# Side-chain requirements of a nanobody interface with NapD

The site considered here on the chaperone NapD from Desulfovibrionaceae poses a problem of mixed chemistry. Its strands expose aliphatic and aromatic side chains among polar and acidic ones, while the neighbouring helical surface carries positive charge. A binder must cover the nonpolar surface without leaving buried polar groups unpartnered. All structures here are modelled, and every verdict on binding is a prediction computed from them, not a measurement.

Target sequence: MAIASFIIHTTRQDLAGVKASLSQRRDATILPWESPPCLVAVIERPSKELERVEREFKATPGVLSVATAYLNIEDELGGEGAK

Starting nanobody sequence: QVQLVESGGGLVQAGGSLRLSCAASGYISSLSSMGWYRQAPGKERELVAGIILKYGLAYYADSVKGRFTISRDNAKNTVYLQMNSLKPEDTAVYYCAALDEGSYEWNYWGQGTQVTVSS

Co-folded model of the target and the binder:
Amino acid sequence: MAIASFIIHTTRQDLAGVKASLSQRRDATILPWESPPCLVAVIERPSKELERVEREFKATPGVLSVATAYLNIEDELGGEGAK
Amino acid sequence: QVQLVESGGGLVQAGGSLRLSCAASGYISSLSSMGWYRQAPGKERELVAGIILKYGLAYYADSVKGRFTISRDNAKNTVYLQMNSLKPEDTAVYYCAALDEGSYEWNYWGQGTQVTVSS
């Protein structure tokens, strides 16, 4: 499992709608910001799924951009020879 | 219910440091995040630092990056804001805030602590 955070940029007008949409996800912890209007979304998933999660965030109505702010894959590094 | 109590504010010269504390009590197991807001006279309140409690991940406003550090002490249910290299523009009332898991609006607020940075 990897822990990743994304900075999800939006507008002041759309912030409430984006918050509501992303808060429906059970796999995300949300930290909202008013200025600039954005959200930090923290996801715990296998690292191979993170590109899909990013695409899902980018496809959310009202989202202008998504940037990765943090990535920790330490839990995935512990298996020698694991496949 | 959650109660938040701030301490550590005061008067300091520019270039100085202060450490703010926020002690949380009550039904704190439901909290997902804590943060520090500030509000200067005539200005909008702004979030300057936030921490995701489960992961200990910290986020900062650009105006304080590299100078302020948010951290926590789980044994005391306390969050800190270490403020270094203080500037007169950091003068404000600083409020601790907390967010319940599943919420996207800050549910709990402290009474505020004054920070005054003299030039």

Numbering is sequential along each chain and follows no antibody scheme. Replacements are always in the binder, and each mutant is compared with the baseline, the best design up to that point.

## 1. I52V/L57G

The I52V/L57G mutant is predicted to be strongly deleterious. In the baseline's CDR2, I52 rests against target T29, L31 and V42, and L57 against target V42 and Y70. The mutant cannot be placed reliably. Both replacements remove nonpolar bulk, and glycine may also loosen the loop, but their effects cannot be separated.

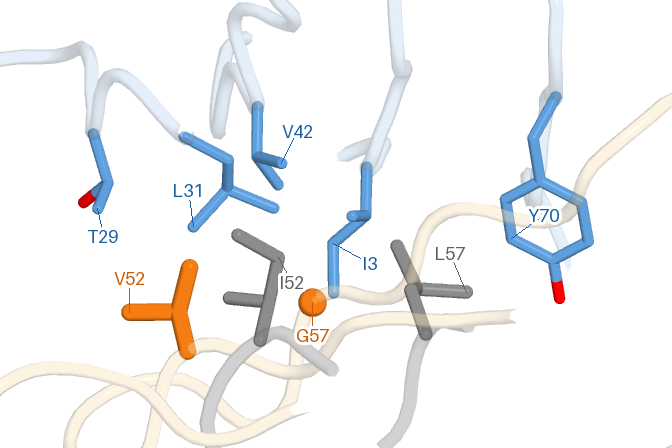
I52V/L57G near target I3, T29, L31, V42 and Y70, with old side chains in gray, new ones in orange and target residues in blue. Throughout, dashed lines are the polar contacts of just the one model drawn; some don't hold up in repeat predictions, and the text doesn't count them.

## 2. L57F/Y59F

Predicted affinity decreases with L57F/Y59F. F57 keeps the leucine's contacts and adds target I3. F59 still meets target W33 and V40, but loses the tyrosine's hydrogen bond to target S5 and its contact with L31. The missing hydroxyl is a plausible cause, although neither replacement is tested alone.

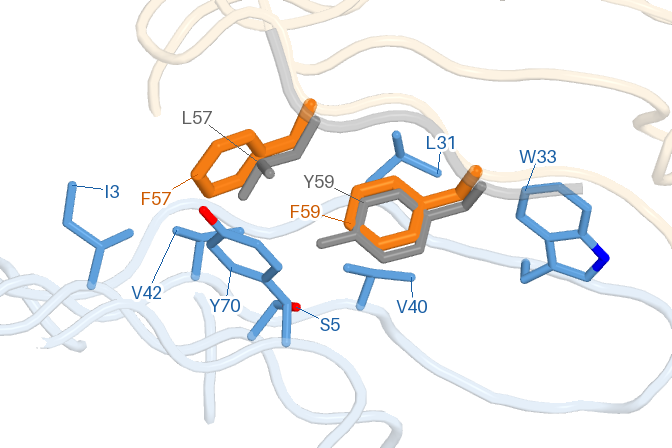
L57F/Y59F with target I3, S5, L31, W33, V40, V42 and Y70.

## 3. I52Y/L99V

I52Y/L99V is expected to hurt considerably. Binder I52 occupies the largely nonpolar patch at target T29, L31 and V42, whereas L99 in CDR3 only grazes target I30 and P32. No dependable complex emerges. The patch may accommodate a tyrosine hydroxyl poorly, though shortening residue 99 could also contribute.

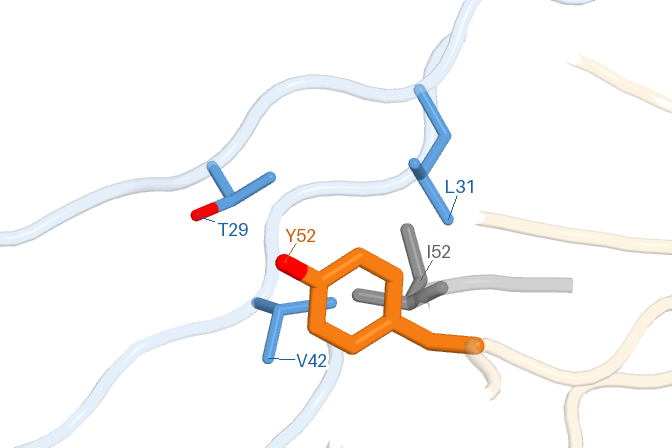
I52Y beside target T29, L31 and V42.

## 4. Y59W

The single replacement Y59W is predicted to be harmful. Tryptophan retains target L31, W33 and V40 and reaches I7 and A69, but forfeits the hydrogen bond to S5. Since phenylalanine loses the same bond, a reasonable inference is that wider nonpolar coverage does not compensate for this polar pairing.

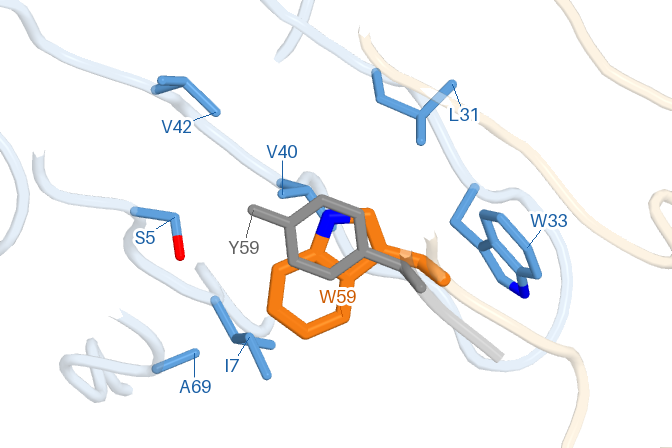
Y59W among target S5, I7, L31, W33, V40 and A69.

## 5. Y104V

Y104V is predicted to be beneficial. The CDR3 tyrosine lies along target K19, A20 and S23; valine keeps helical K19 and S23 and exchanges A20 for the strand residue I30. Nearby, binder E105 gains packing against target K19, and binder W106 against target P32. The compact side chain apparently lets the loop settle more closely, and this mutant becomes the baseline.

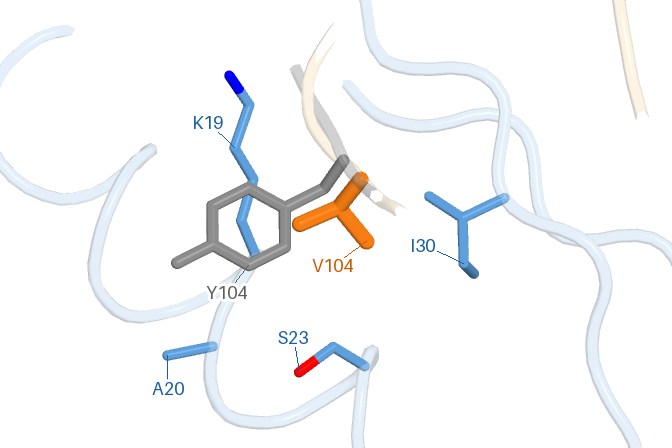
Y104V with target K19, A20, S23 and I30.

## 6. Y59S/W106M

With Y59S/W106M, predicted affinity decreases sharply. The baseline uses Y59 to bond with target S5 and cover the adjacent strands, and W106 in CDR3 to cover target L31 and P32. The mutant's binding geometry is uncertain. Serine is probably too short to put its hydroxyl where tyrosine does, and methionine lacks tryptophan's broad face; either loss could matter.

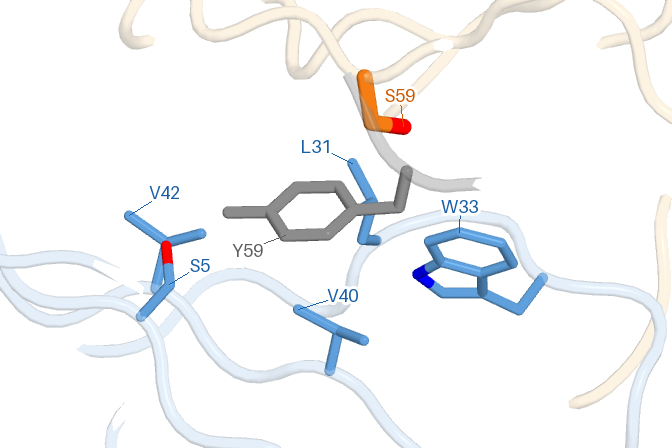
Y59S near target S5, L31, W33, V40 and V42.

## 7. S33T/G50Y

S33T/G50Y is predicted to be very harmful. S33 in CDR1 only brushes target T29, I30 and L31, as G50 in CDR2 does target L31 and W33. Enlarging both leaves no credible bound arrangement. Light contact need not imply spare room, and crowding is a likely explanation.

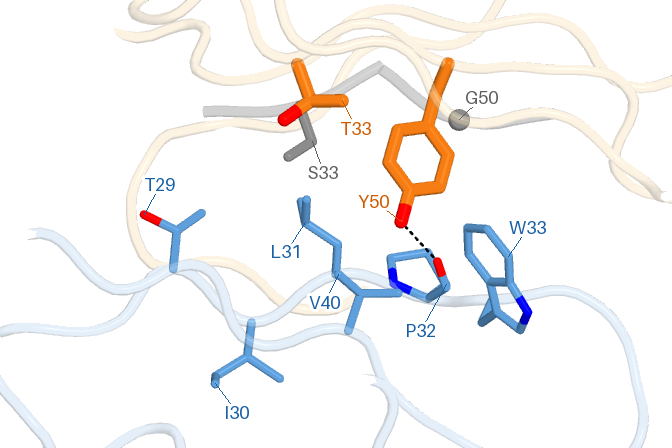
S33T/G50Y facing target T29, I30, L31, P32, W33 and V40.

## 8. Y55W

Y55W is predicted to be neutral. Either ring at this CDR2 position lies against target I3, V42 and E44, but tryptophan loses the hydrogen bond to that glutamate. Its larger surface may offset the loss, or the bond may be worth little. The baseline keeps Y55.

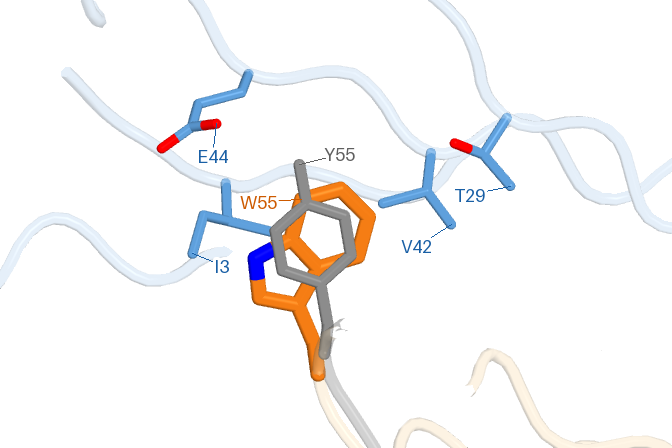
Y55W beside target I3, T29, V42 and E44.

## 9. S32L

A large decrease in predicted affinity follows S32L. The CDR1 serine makes only glancing contact with target T29, and the mutant has no well-defined placement. That contact does not explain so large an effect; leucine might crowd the interface or alter the loop's shape.

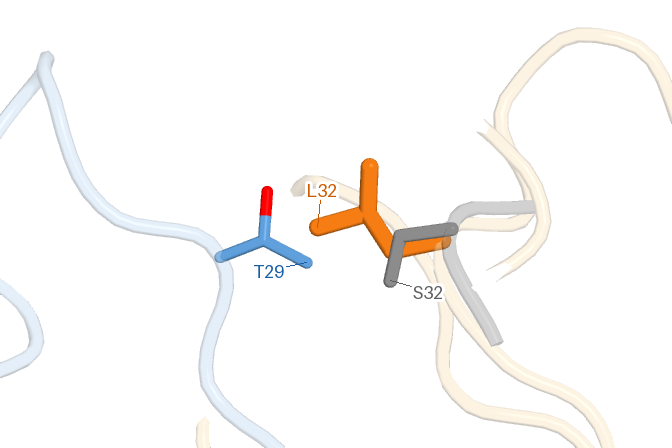
S32L laid onto the baseline pose, near target T29.

## 10. S32A/W106R

S32A/W106R is expected to hurt severely. Binder S32 is marginal to target T29, whereas W106 covers target L31 and P32, and the mutant yields no trustworthy complex. Arginine would bring charge to a nonpolar surface. However, position 32 is itself sensitive to replacement, so alanine may share responsibility.

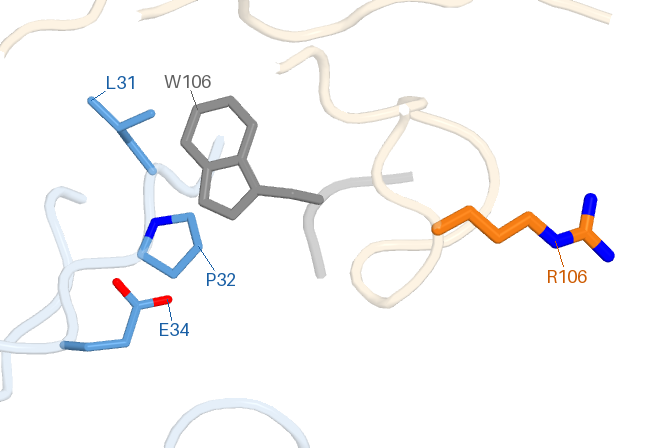
W106R superimposed on the baseline pose, with target L31, P32 and E34.

## 11. Y55K/G102Q

The pair Y55K/G102Q is predicted to be highly deleterious. Lysine could in principle pair with target E44, but it removes the ring covering target I3 and V42. Glutamine adds bulk where a CDR3 glycine skims target S23. Without a reliable model of the complex, both explanations remain open.

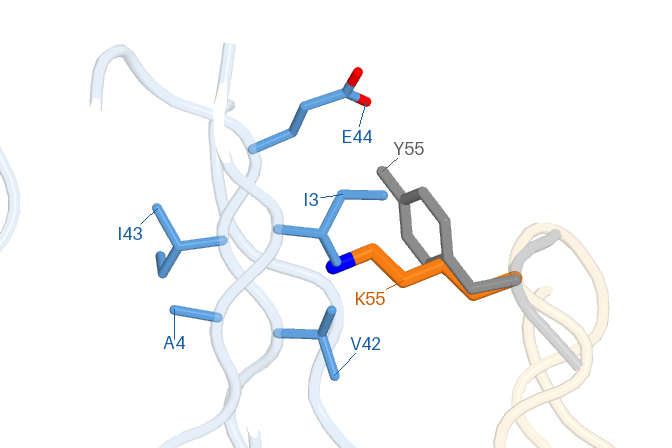
Y55K laid onto the baseline pose, near target I3, V42 and E44.

## 12. I52F/E105D

Predicted affinity increases with I52F/E105D. Phenylalanine preserves the isoleucine's contacts with target T29, L31 and V42 and extends to I30 and V40, although binder L57 loses target V42. In CDR3, aspartate maintains the salt bridge to target K19 without glutamate's additional packing. Fuller coverage of the strands is a plausible source of the gain, but this mutant does not isolate it. Both replacements enter the baseline.

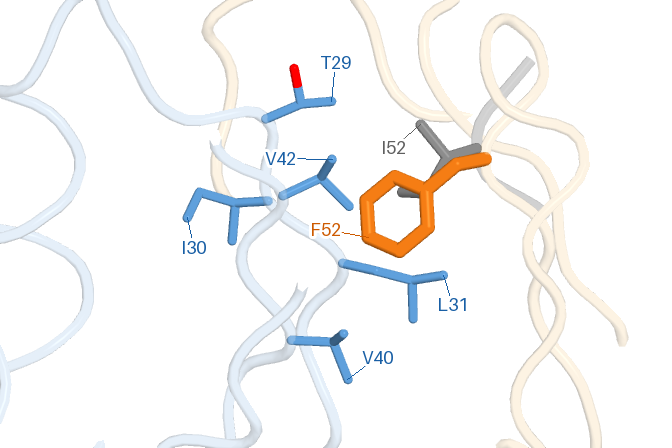
I52F against target T29, I30, L31, V40 and V42.

## 13. S33A/Y55W

S33A/Y55W is expected to help. The faint contact of binder residue 33 shifts from target I30 to L31. W55 gives up the hydrogen bond to target E44, but now leans on that residue and T29 as well as I3 and V42. Because Y55W alone is predicted to be neutral in mutant 8, the benefit may come from alanine, from the new context around F52, or from both. The pair is carried forward.

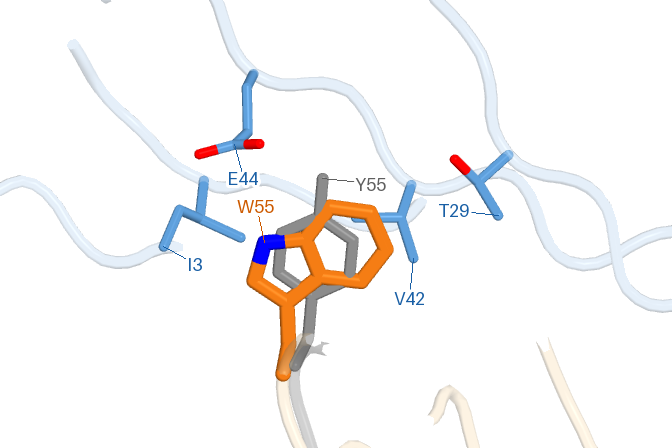
Y55W with target I3, T29, V42 and E44.

## 14. W55Y/L57V

W55Y/L57V is predicted to be markedly harmful. Tyrosine recovers the hydrogen bond to target E44 but loses target T29, while valine, like leucine, touches target Y70. Binder F52 also loses target I30. These modest changes only partly explain the size of the penalty, but suggest that the CDR2 side chains fit as a group.

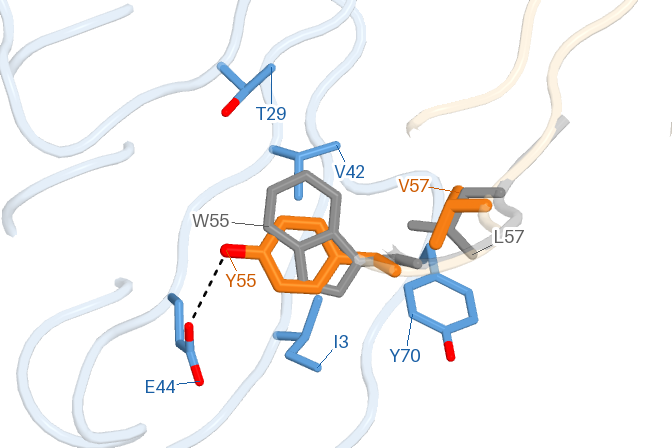
W55Y/L57V near target I3, T29, V42, E44 and Y70.

## 15. F52Y

Predicted affinity decreases greatly with F52Y. Tyrosine retains target T29 and V42 but loses I30, L31 and V40. The disturbance spreads: binder W55 leaves target T29 and V42, and framework Y37 switches its hydrogen bond from target E34 to the backbone of P32. A new bond from W55 to target E44 and contact between Y59 and target L31 do not compensate. Only a hydroxyl has been added, so the patch appears to disfavor a polar ring tip, consistent with mutant 3.

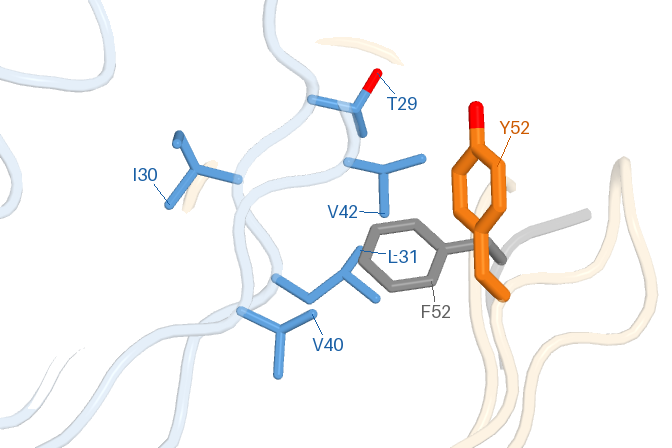
F52Y among target T29, I30, L31, V40 and V42.

## 16. L57I/D105Q

L57I/D105Q is predicted to be deleterious. Isoleucine keeps target Y70 and adds V42, and binder Y59 gains target A69. Uncharged glutamine, however, only grazes target K19 where aspartate forms a salt bridge, and the bridge from binder E44 to target R12 also disappears. Lost charge pairing probably outweighs the added packing, though a cost from isoleucine cannot be excluded.

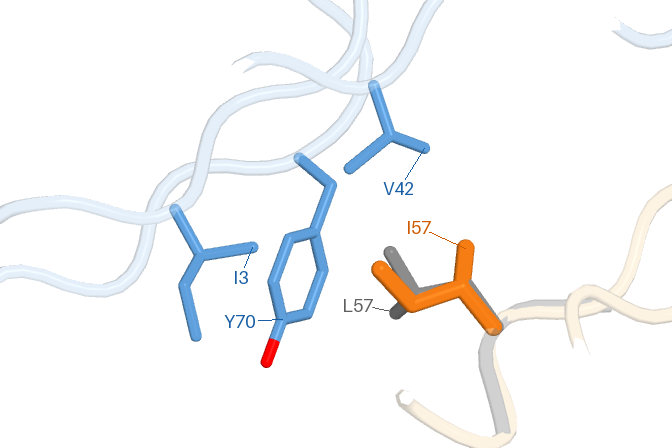
L57I beside target I3, V42 and Y70.

## 17. D105E

The reversion D105E is predicted to be neutral. Glutamate keeps the salt bridge to target K19 and adds packing against it, while binder E44 loses its bridge to target R12. Charge thus seems more important than length at position 105, which points to I52F as the likely source of the gain in mutant 12. The baseline retains D105.

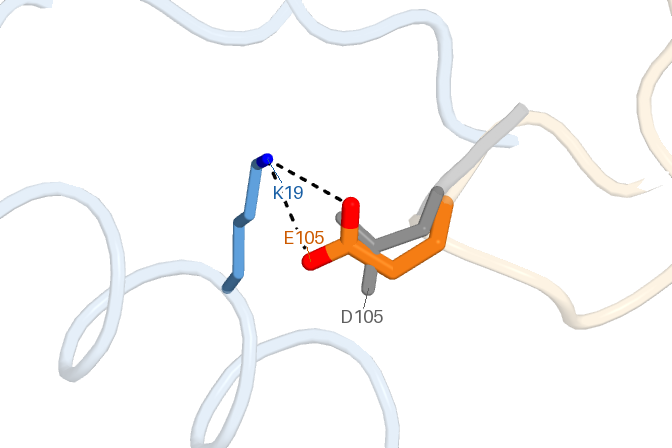
D105E with target K19.

## The final design and what the site favors

The best design is mutant 13, which carries S33A/I52F/Y55W/Y104V/E105D relative to the start. Its predicted affinity is far higher than the starting nanobody's, and its interface is modelled with confidence.

Final sequence: QVQLVESGGGLVQAGGSLRLSCAASGYISSLSAMGWYRQAPGKERELVAGIFLKWGLAYYADSVKGRFTISRDNAKNTVYLQMNSLKPEDTAVYYCAALDEGSVDWNYWGQGTQVTVSS

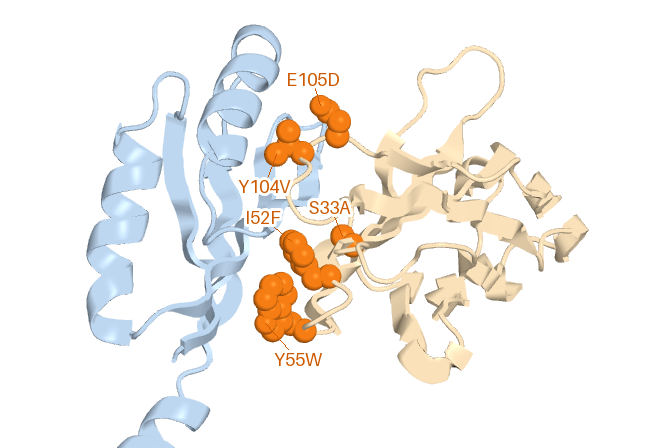
The final complex, with the target in pale blue, the binder in pale orange and side chains that differ from the start as orange spheres.

The predictions favor an aromatic CDR2 spread across the target's strands. Phenylalanine suits binder position 52, over target T29, I30, L31, V40 and V42. Tyrosine suits position 59, where its hydroxyl has a partner in target S5. Position 55 favors a ring over target I3 and V42, tryptophan in the final context, while leucine at 57 meets target Y70. In CDR3, the preferred combination is a compact valine at 104, either acidic residue at 105 opposite target K19, and the retained tryptophan at 106 over target L31 and P32.

Around this core, the model pairs binder K54 with target E44, binder E44 with target R12 and binder Y37 with target E34, and sets binder L47 against target W33; none of these binder positions is varied.

The predictions argue against adding a hydroxyl at 52, replacing the tyrosine at 59 or enlarging residue 32. Less certainly, because the evidence comes from paired replacements, they also disfavor added bulk at 33, 50 or 102, a shorter residue at 57, loss of the ring at 55 or 106, and removal of the negative charge at 105.